# Editing a nanobody against 5-carboxymethyl-2-hydroxymuconate Delta-isomerase

The target was 5-carboxymethyl-2-hydroxymuconate Delta-isomerase from Motilimonas.

Target sequence: MPHLVLDFSEDLASTHDIPALLNAIHNTARDTGLFTPSAIKSRAKPYPFYRIGDMNESAKFLHLTVFLLKGRTDKEKYQFSQLMCRTLSELIDIPGSISVDVRDLDEEVYSKRLP

Starting nanobody, numbered sequentially along the chain: EVQLQASGGGLVQAGGSLRLSCAASGRLSIYGAIAWFRQAPGKEREFVTAILIRDGRTSYTDSVKGRFTISRDNAKNTVYLEMNSLKPEDTAVYYCATPLIVFSLSDLKEDELLYWGQGTQVTVSS

Backbone model:
Amino acid sequence: MPHLVLDFSEDLASTHDIPALLNAIHNTARDTGLFTPSAIKSRAKPYPFYRIGDMNESAKFLHLTVFLLKGRTDKEKYQFSQLMCRTLSELIDIPGSISVDVRDLDEEVYSKRLP
Amino acid sequence: EVQLQASGGGLVQAGGSLRLSCAASGRLSIYGAIAWFRQAPGKEREFVTAILIRDGRTSYTDSVKGRFTISRDNAKNTVYLEMNSLKPEDTAVYYCATPLIVFSLSDLKEDELLYWGQGTQVTVSS
Repeated sequence: MPHLVLDFSEDLASTHDIPALLNAIHNTARDTGLFTPSAIKSRAKPYPFYRIGDMNESAKFLHLTVFLLKGRTDKEKYQFSQLMCRTLSELIDIPGSISVDVRDLDEEVYSKRLP
Repeated sequence: EVQLQASGGGLVQAGGSLRLSCAASGRLSIYGAIAWFRQAPGKEREFVTAILIRDGRTSYTDSVKGRFTISRDNAKNTVYLEMNSLKPEDTAVYYCATPLIVFSLSDLKEDELLYWGQGTQVTVSS
């Protein structure tokens, strides 16, 4: 734990290396020292249909949702979201939206398979 | 989960020198810094100096430039503050702290720091 979930405009995959972008956000999270490296899990999902406000068809989006166990302060979570947003923005220049959200998981109801 | 321990304070005469240490346990964010803040009696905590974890760039508040030097020993996971030509106005409790990320090293504010060490008293007598 954490889970890093990147939602993105599907057509970005034709002009950008999505696996490399995913690896970059994964490694950024690792290099904060906040998490055991082996516990970080990342995935990306394309959206073929989307709209960005009133922007034209050239607009794209990236949205990262970070799920982590509750217990970190809002200040820690905000700084983490700022770092992840900077990482995305430095690696990919798109017209449209780049955003990051951090959500708490309740450990009372969270389970994972142990090796 | 990072923990910081500041040490090395003491009593020194004006014009003297002192070396503070900030030892970190746990992993520091490479996107962050170790910063020193100080608080004189009856005053707000103020920025003194910081060193970036990634590349070692430094920043100093104007009143300490040329007198204080911040450095890092990566092998010991420790940051040092060499304080020379000390003045009575340097008397304060000195704290080390670290954020997760630094956007501007020269304008690092107290409320951007996430993890704080206990303070160490520096007293400069005239």

All structures and binding effects described here came from computation, not measurement.

## p.Tyr115Asn

Carrying p.Tyr115Asn in the binder's CDR3, the modelled complex appeared far less stable than that of the starting design. The tyrosine had hydrogen-bonded to Glu76 in a target helix, whereas the asparagine design could not be placed reliably. The shorter side chain may have lacked both reach and nonpolar surface, and Tyr115 was kept.

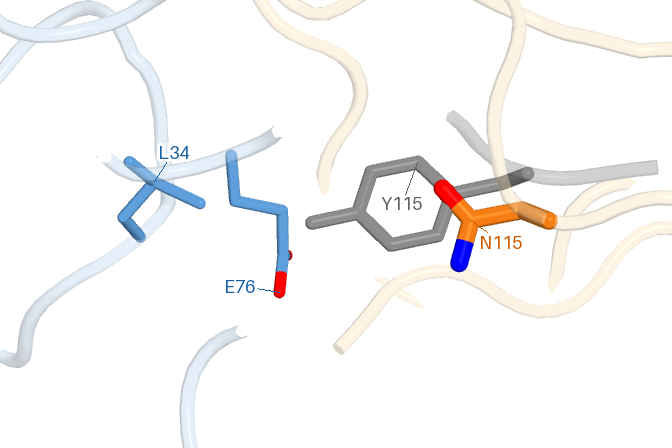
The p.Tyr115Asn edit, with the old side chain in gray, the new one in orange, and target Leu34 and Glu76 in blue. Here and below, any dashes link polar atoms that lie close in one sampled model; the text counts only contacts that most of the models share.

## p.Tyr115Asp

For p.Tyr115Asp, at the same position, predicted affinity was sharply down from the start. No dependable binding mode emerged, and the edit was dropped. Aspartate removed the ring, as asparagine had, and probably also brought a negative charge near target Glu76.

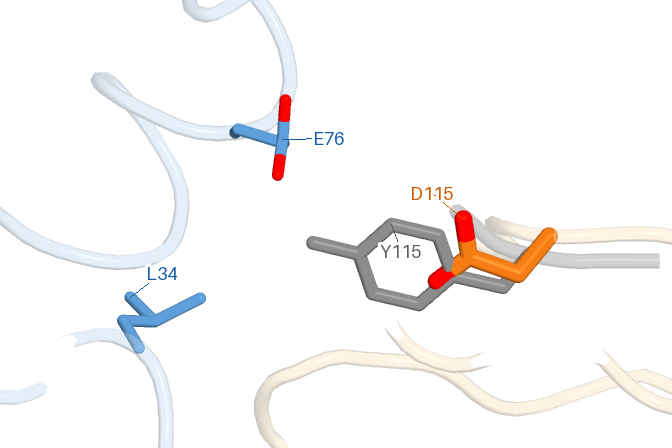
The p.Tyr115Asp edit with target Leu34 and Glu76.

## p.Leu113His/p.Leu114Met

With p.Leu113His/p.Leu114Met included in CDR3, the binder was expected to fall far short of the starting design. Its Leu113 backbone had hydrogen-bonded to target Lys75, while its Leu114 lay against target Lys75, Glu76 and Gln79. The new complex was too uncertain to interpret, so neither edit could be blamed alone. Both leucines stayed.

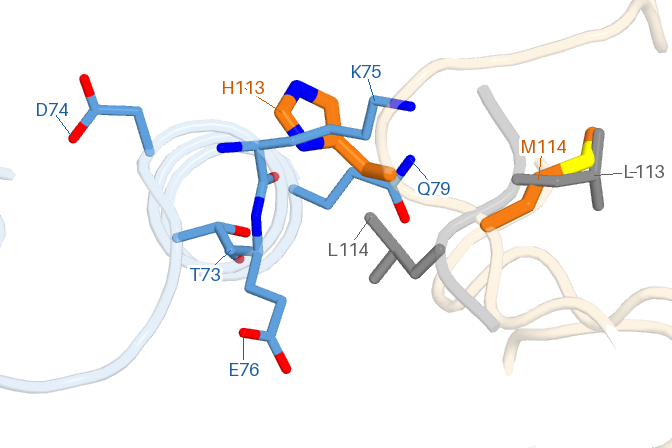
The p.Leu113His/p.Leu114Met variant laid onto the earlier design's pose, with target residues including Lys75, Glu76 and Gln79.

## p.Leu114Ser

Bearing p.Leu114Ser alone, the predicted complex looked much less stable than the starting one, and its geometry was unresolved. Although target Lys75, Glu76 and Gln79 have polar tips, their carbon stems offer a surface for leucine. Serine was probably too small and polar to cover it, and was not adopted.

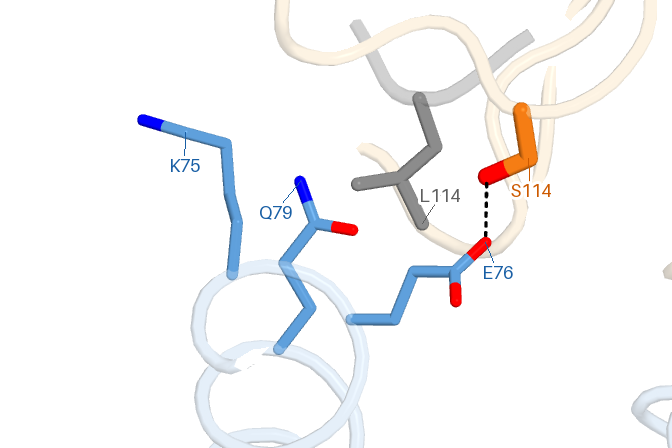
The p.Leu114Ser edit with target Lys75, Glu76 and Gln79.

## p.Val102Ala/p.Phe103Pro

The CDR3 pair p.Val102Ala/p.Phe103Pro registered lower predicted affinity than the start and was discarded. The binder's Val102 backbone had hydrogen-bonded to target Arg86, and its Phe103 had rested on target Gln82. Neither replacement held a consistent contact. Proline removed the aromatic ring and may have reshaped the neighbouring backbone, although its effect was not separated from alanine's.

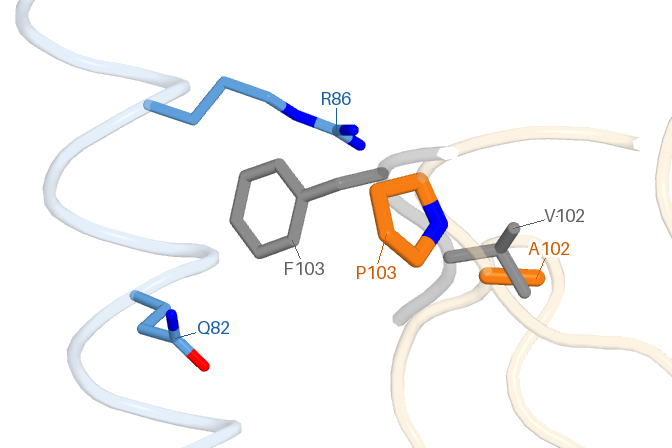
The p.Val102Ala/p.Phe103Pro edits with target Gln82 and Arg86.

## p.Ile30Glu/p.Leu100Tyr

As long as it included p.Ile30Glu/p.Leu100Tyr, the binder was predicted to trail the starting design badly. In CDR1, Ile30 had met target Asp31 through packing and a hydrogen bond between backbones. In CDR3, Leu100 had nestled among target Thr32, Leu34, Gln79 and Phe80. The edited binder found no convincing placement and was set aside. Glutamate may have repelled target Asp31, or tyrosine may have overfilled the leucine's site.

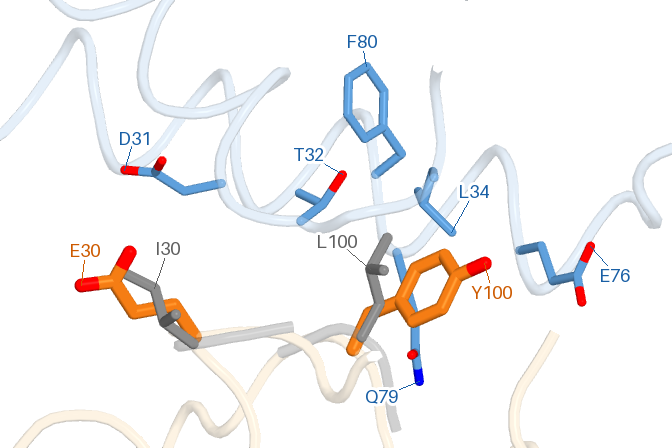
The p.Ile30Glu/p.Leu100Tyr edits with target residues including Asp31, Leu34, Gln79 and Phe80.

## p.Tyr31His/p.Ile101Val

Carrying p.Tyr31His/p.Ile101Val, the modelled complex appeared more stable than the starting one, making this the best design so far. In CDR1, histidine preserved tyrosine's packing against target Thr28, Asp31 and Leu83, extended it to Thr32, and hydrogen-bonded to the Thr28 backbone. In CDR3, valine still touched target Gln79 and Leu83 but no longer reached Arg86. The compact, polar imidazole may have fitted the helix more closely, but either edit could have supplied the gain.

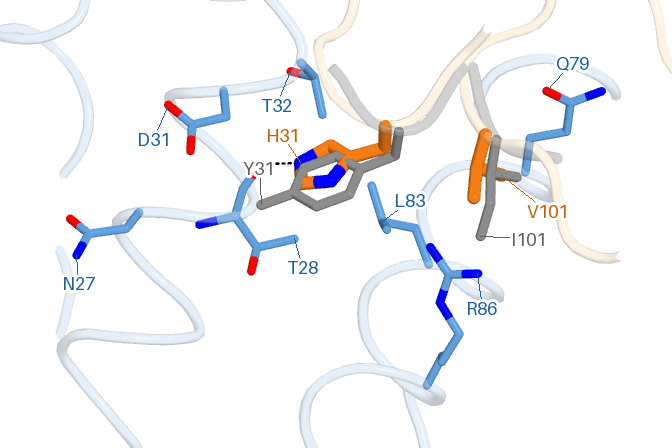
The p.Tyr31His/p.Ile101Val edits with target residues including Thr28, Asp31, Thr32, Gln79 and Leu83.

## p.Ile30Leu/p.Tyr115Ile

For p.Ile30Leu/p.Tyr115Ile, predicted affinity was roughly level with the best design so far, which stayed in place. In CDR1, leucine reproduced isoleucine's contacts with target Asp31. In CDR3, Ile115 gave up the hydrogen bond to target Glu76, while elsewhere binder Arg54 gained a salt bridge to target Asp31. That bridge may have compensated, or a hydrophobic residue at 115 may have supported the loop better than asparagine or aspartate had.

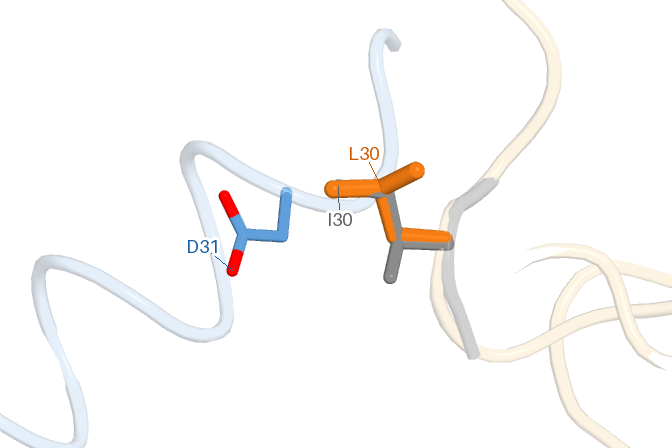
The p.Ile30Leu edit with target Asp31.

## p.Leu113Met

With p.Leu113Met included in CDR3, the binder was expected to track the best design so far closely. Both residues hydrogen-bonded to target Lys75 through the backbone, which may explain why another hydrophobic side chain of similar size was tolerated. The edit was not carried forward.

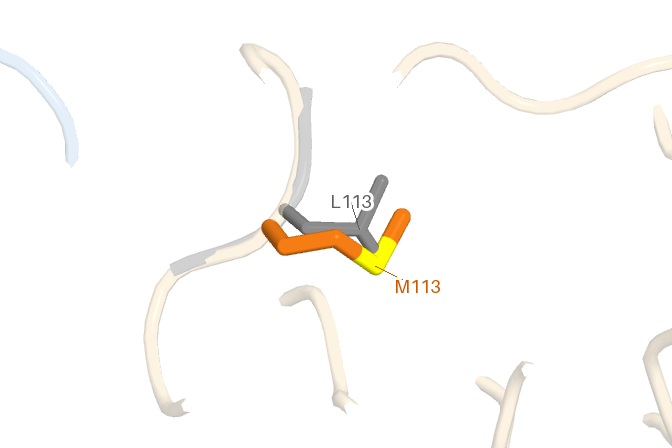
The p.Leu113Met edit, with no target residue near enough to be drawn.

## p.His31Phe/p.Leu114Ser

Bearing p.His31Phe/p.Leu114Ser, the computed complex looked far less stable than that of the best design so far, and the pair was rejected. Phenylalanine kept histidine's packing partners but could not hydrogen-bond to target Thr28. Serine exchanged leucine's packing for a hydrogen bond to target Gln79, and binder Val102 lost its backbone bond to target Arg86. The serine edit had already been damaging alone, so phenylalanine's share remained unclear.

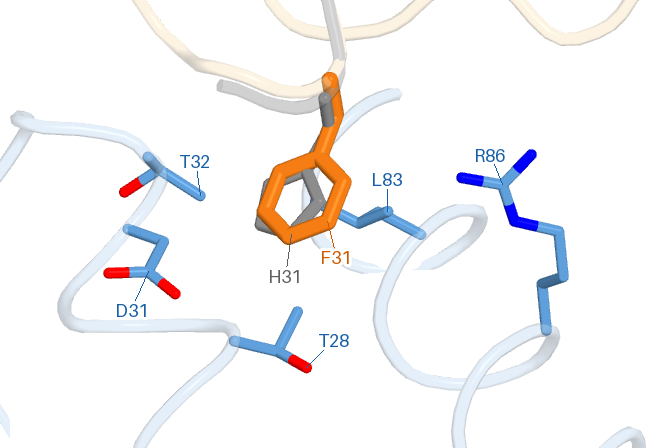
The p.His31Phe edit with target Thr28, Asp31, Thr32, Leu83 and Arg86.

## p.Leu28Ile/p.Leu113Thr

The pair p.Leu28Ile/p.Leu113Thr sent predicted affinity far below the best design so far and was not kept. The contacts did not explain this: binder residue 28, in CDR1, still only grazed target Asp31 and Thr32, and residue 113, in CDR3, retained its backbone bond to target Lys75. Both replacements branch at the beta carbon, which might have strained either loop.

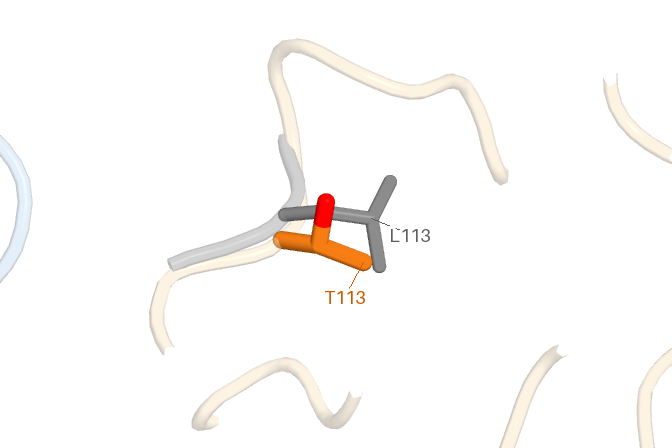
The p.Leu113Thr edit, with no target residue within drawing range.

## p.Leu100Asn

As long as p.Leu100Asn was included, the binder was predicted to underperform the best design so far by a wide margin. The CDR3 leucine had occupied a partly hydrophobic site lined by target Thr32, Leu34, Gln79 and Phe80, with its backbone bonded to Gln79. Asparagine gave no trustworthy arrangement, plausibly because burying an amide there would cost favorable interactions with water. Leucine was retained.

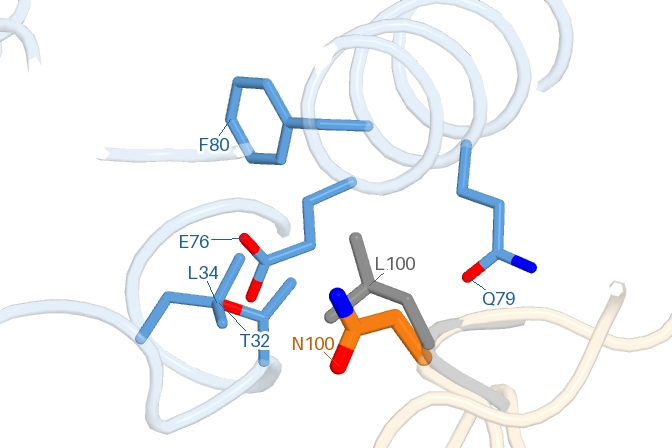
The p.Leu100Asn edit with target Thr32, Leu34, Glu76, Gln79 and Phe80.

## p.Pro99Asn

Carrying p.Pro99Asn in CDR3, the modelled complex appeared more stable than that of the best design so far, and the edit was adopted. Asparagine, like proline, merely brushed target Gln79. However, binder Leu100 shifted its packing from target Thr32 to Glu76, and binder Arg27 gained a hydrogen bond to the backbone of target Gly33. Releasing proline's backbone constraint may have let the loop settle more favorably.

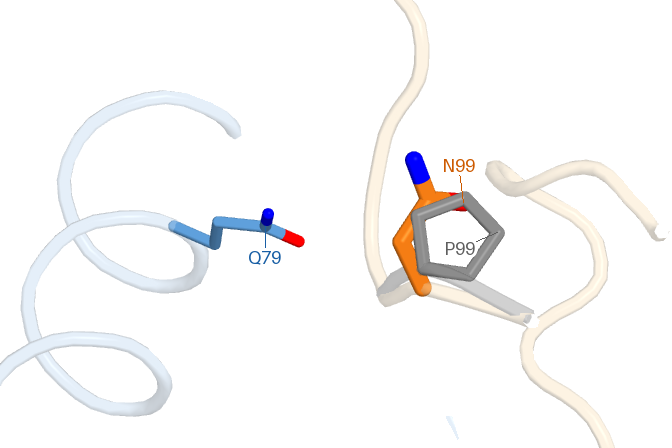
The p.Pro99Asn edit with target Gln79.

## p.Arg57Ser

For p.Arg57Ser in CDR2, computed affinity was essentially flat against the best design so far. Neither residue engaged the target persistently, suggesting that the positive charge contributed little to recognition. Arginine remained.

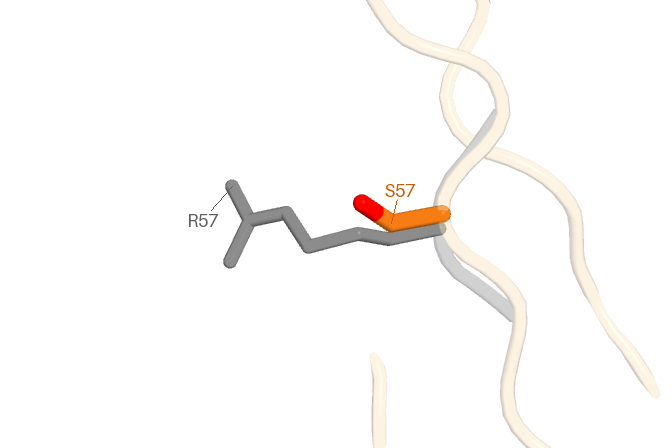
The p.Arg57Ser edit, with no target residue close enough to appear.

## p.Leu100Asn beside Asn99

With p.Leu100Asn introduced next to Asn99, the binder was expected to bind far more weakly than the best design so far. Its leucine had contacted target Leu34, Glu76, Gln79 and Phe80, and the replacement again left the binding mode undefined. The site's apparent need for a nonpolar side chain had outlasted the neighbouring proline, and the edit was dropped.

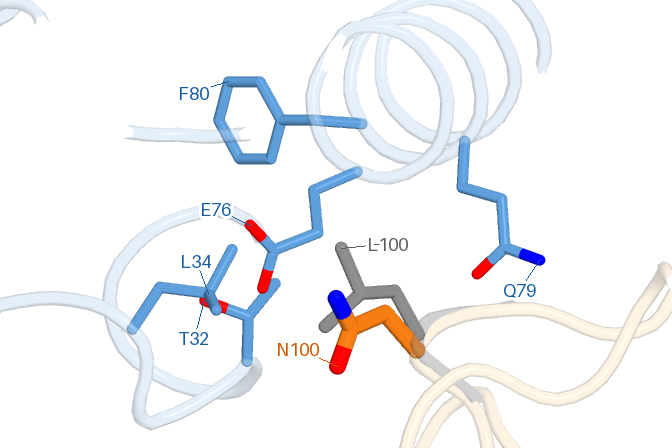
The p.Leu100Asn edit among target Thr32, Leu34, Glu76, Gln79 and Phe80.

## p.Asn99Met/p.Val101Ala

Bearing p.Asn99Met/p.Val101Ala in CDR3, the predicted complex looked more stable than that of the best design so far, and both edits were carried forward. Methionine lay against target Gln79, which asparagine had only skimmed. Alanine traded valine's packing against Gln79 for a backbone hydrogen bond to it and stayed in contact with target Leu83, which binder Phe103 now also reached. A longer side chain at 99 and a smaller one at 101 may together have seated the loop closer to the helix.

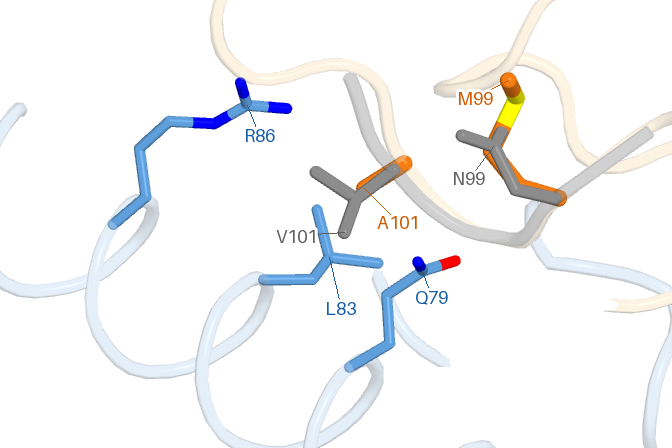
The p.Asn99Met/p.Val101Ala edits with target Gln79, Leu83 and Arg86.

## p.Met99Asn/p.Ala101Ile

For p.Met99Asn/p.Ala101Ile, predicted affinity was down from the best design so far, which was retained. Asparagine again scarcely met target Gln79. Isoleucine spread across target Gln79, Gln82, Leu83 and Arg86, but the backbone bond from position 101 disappeared and binder Phe103 lost contact with Leu83 and Arg86. Added bulk may have crowded out the phenylalanine, although losing methionine could also account for the decline.

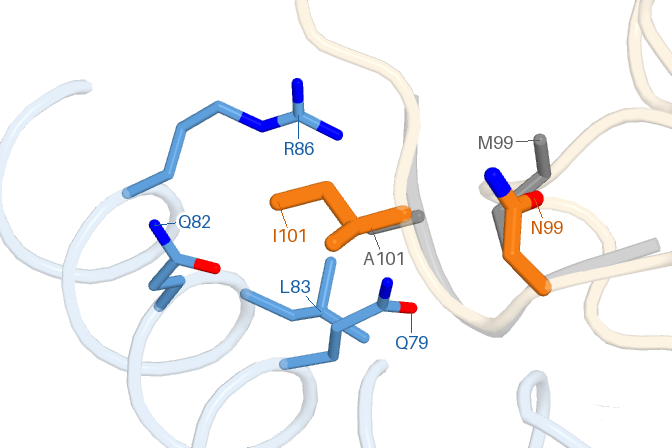
The p.Met99Asn/p.Ala101Ile edits with target Gln79, Gln82, Leu83 and Arg86.

## p.Leu28Ala/p.Ile30Leu

With p.Leu28Ala/p.Ile30Leu included in CDR1, the binder was predicted to lag far behind the best design so far, and the pair was discarded. Binder Ala28 touched the target only lightly, as leucine had, but Leu30 disengaged and binder Ser29 took over the backbone bond to target Asp31. Binder Arg27 lost its hold on target Gly33 and Phe35 and approached the like-charged target Arg30, while binder Glu1 gained a backbone bond to Gly33. Since Leu30 had been tolerated in another pairing, removing the bulk of Leu28 may have unsettled the loop.

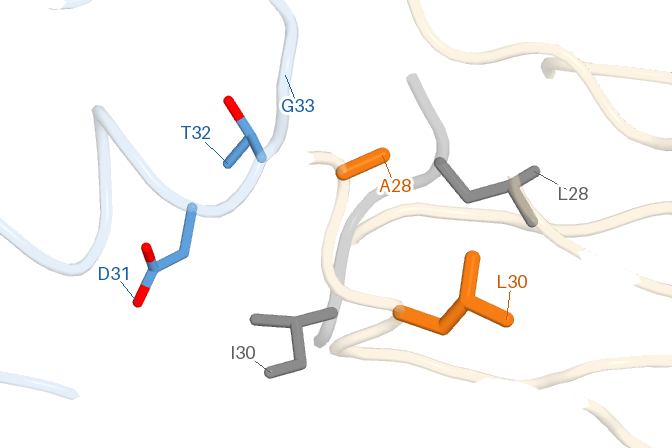
The p.Leu28Ala/p.Ile30Leu edits with target Asp31, Thr32 and Gly33.

## The resulting nanobody

The best design overall carried p.Tyr31His/p.Pro99Met/p.Ile101Ala relative to the start. It was predicted to bind far better than the starting nanobody, and its interface was modelled with confidence.

Final sequence: EVQLQASGGGLVQAGGSLRLSCAASGRLSIHGAIAWFRQAPGKEREFVTAILIRDGRTSYTDSVKGRFTISRDNAKNTVYLEMNSLKPEDTAVYYCATMLAVFSLSDLKEDELLYWGQGTQVTVSS

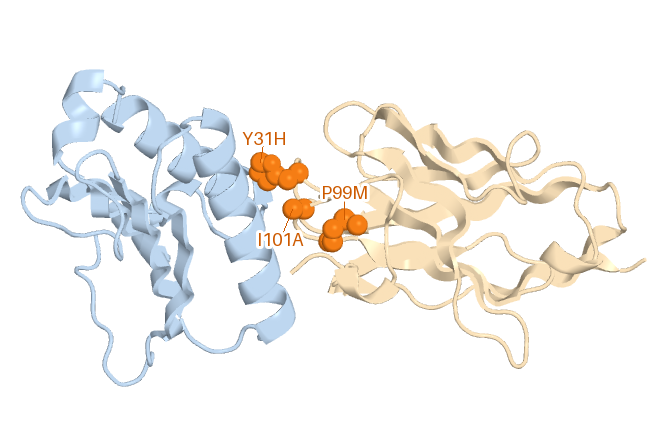
The whole final complex, with the target in pale blue, the binder in pale orange, and side chains that differ from the start as orange spheres.

## What this target wanted from a binder

The predictions favored a largely hydrophobic CDR3 lying along the target helix from Lys75 to Arg86, secured by hydrogen bonds from the binder's backbone. Binder Leu100, beside target Leu34 and Phe80, and binder Leu114, across target Lys75, Glu76 and Gln79, were central. The preferred loop combined methionine at 99 with a small residue at 101 and retained Val102 and the aromatic Phe103. Position 113 accepted leucine or methionine. Tyrosine suited 115, although isoleucine was tolerated in one paired edit.

In CDR1, the predictions favored Arg27 bonding to the target's loop backbone, leucine at 28, an aliphatic residue at 30, and histidine at 31, which both packed and hydrogen-bonded but was never tested alone.

They argued against short polar side chains at binder positions 100, 114 and 115, and against keeping proline at 99. Proline at 103, bulk at 101 and replacements of Leu28 also looked unfavorable, though that evidence came only from paired edits.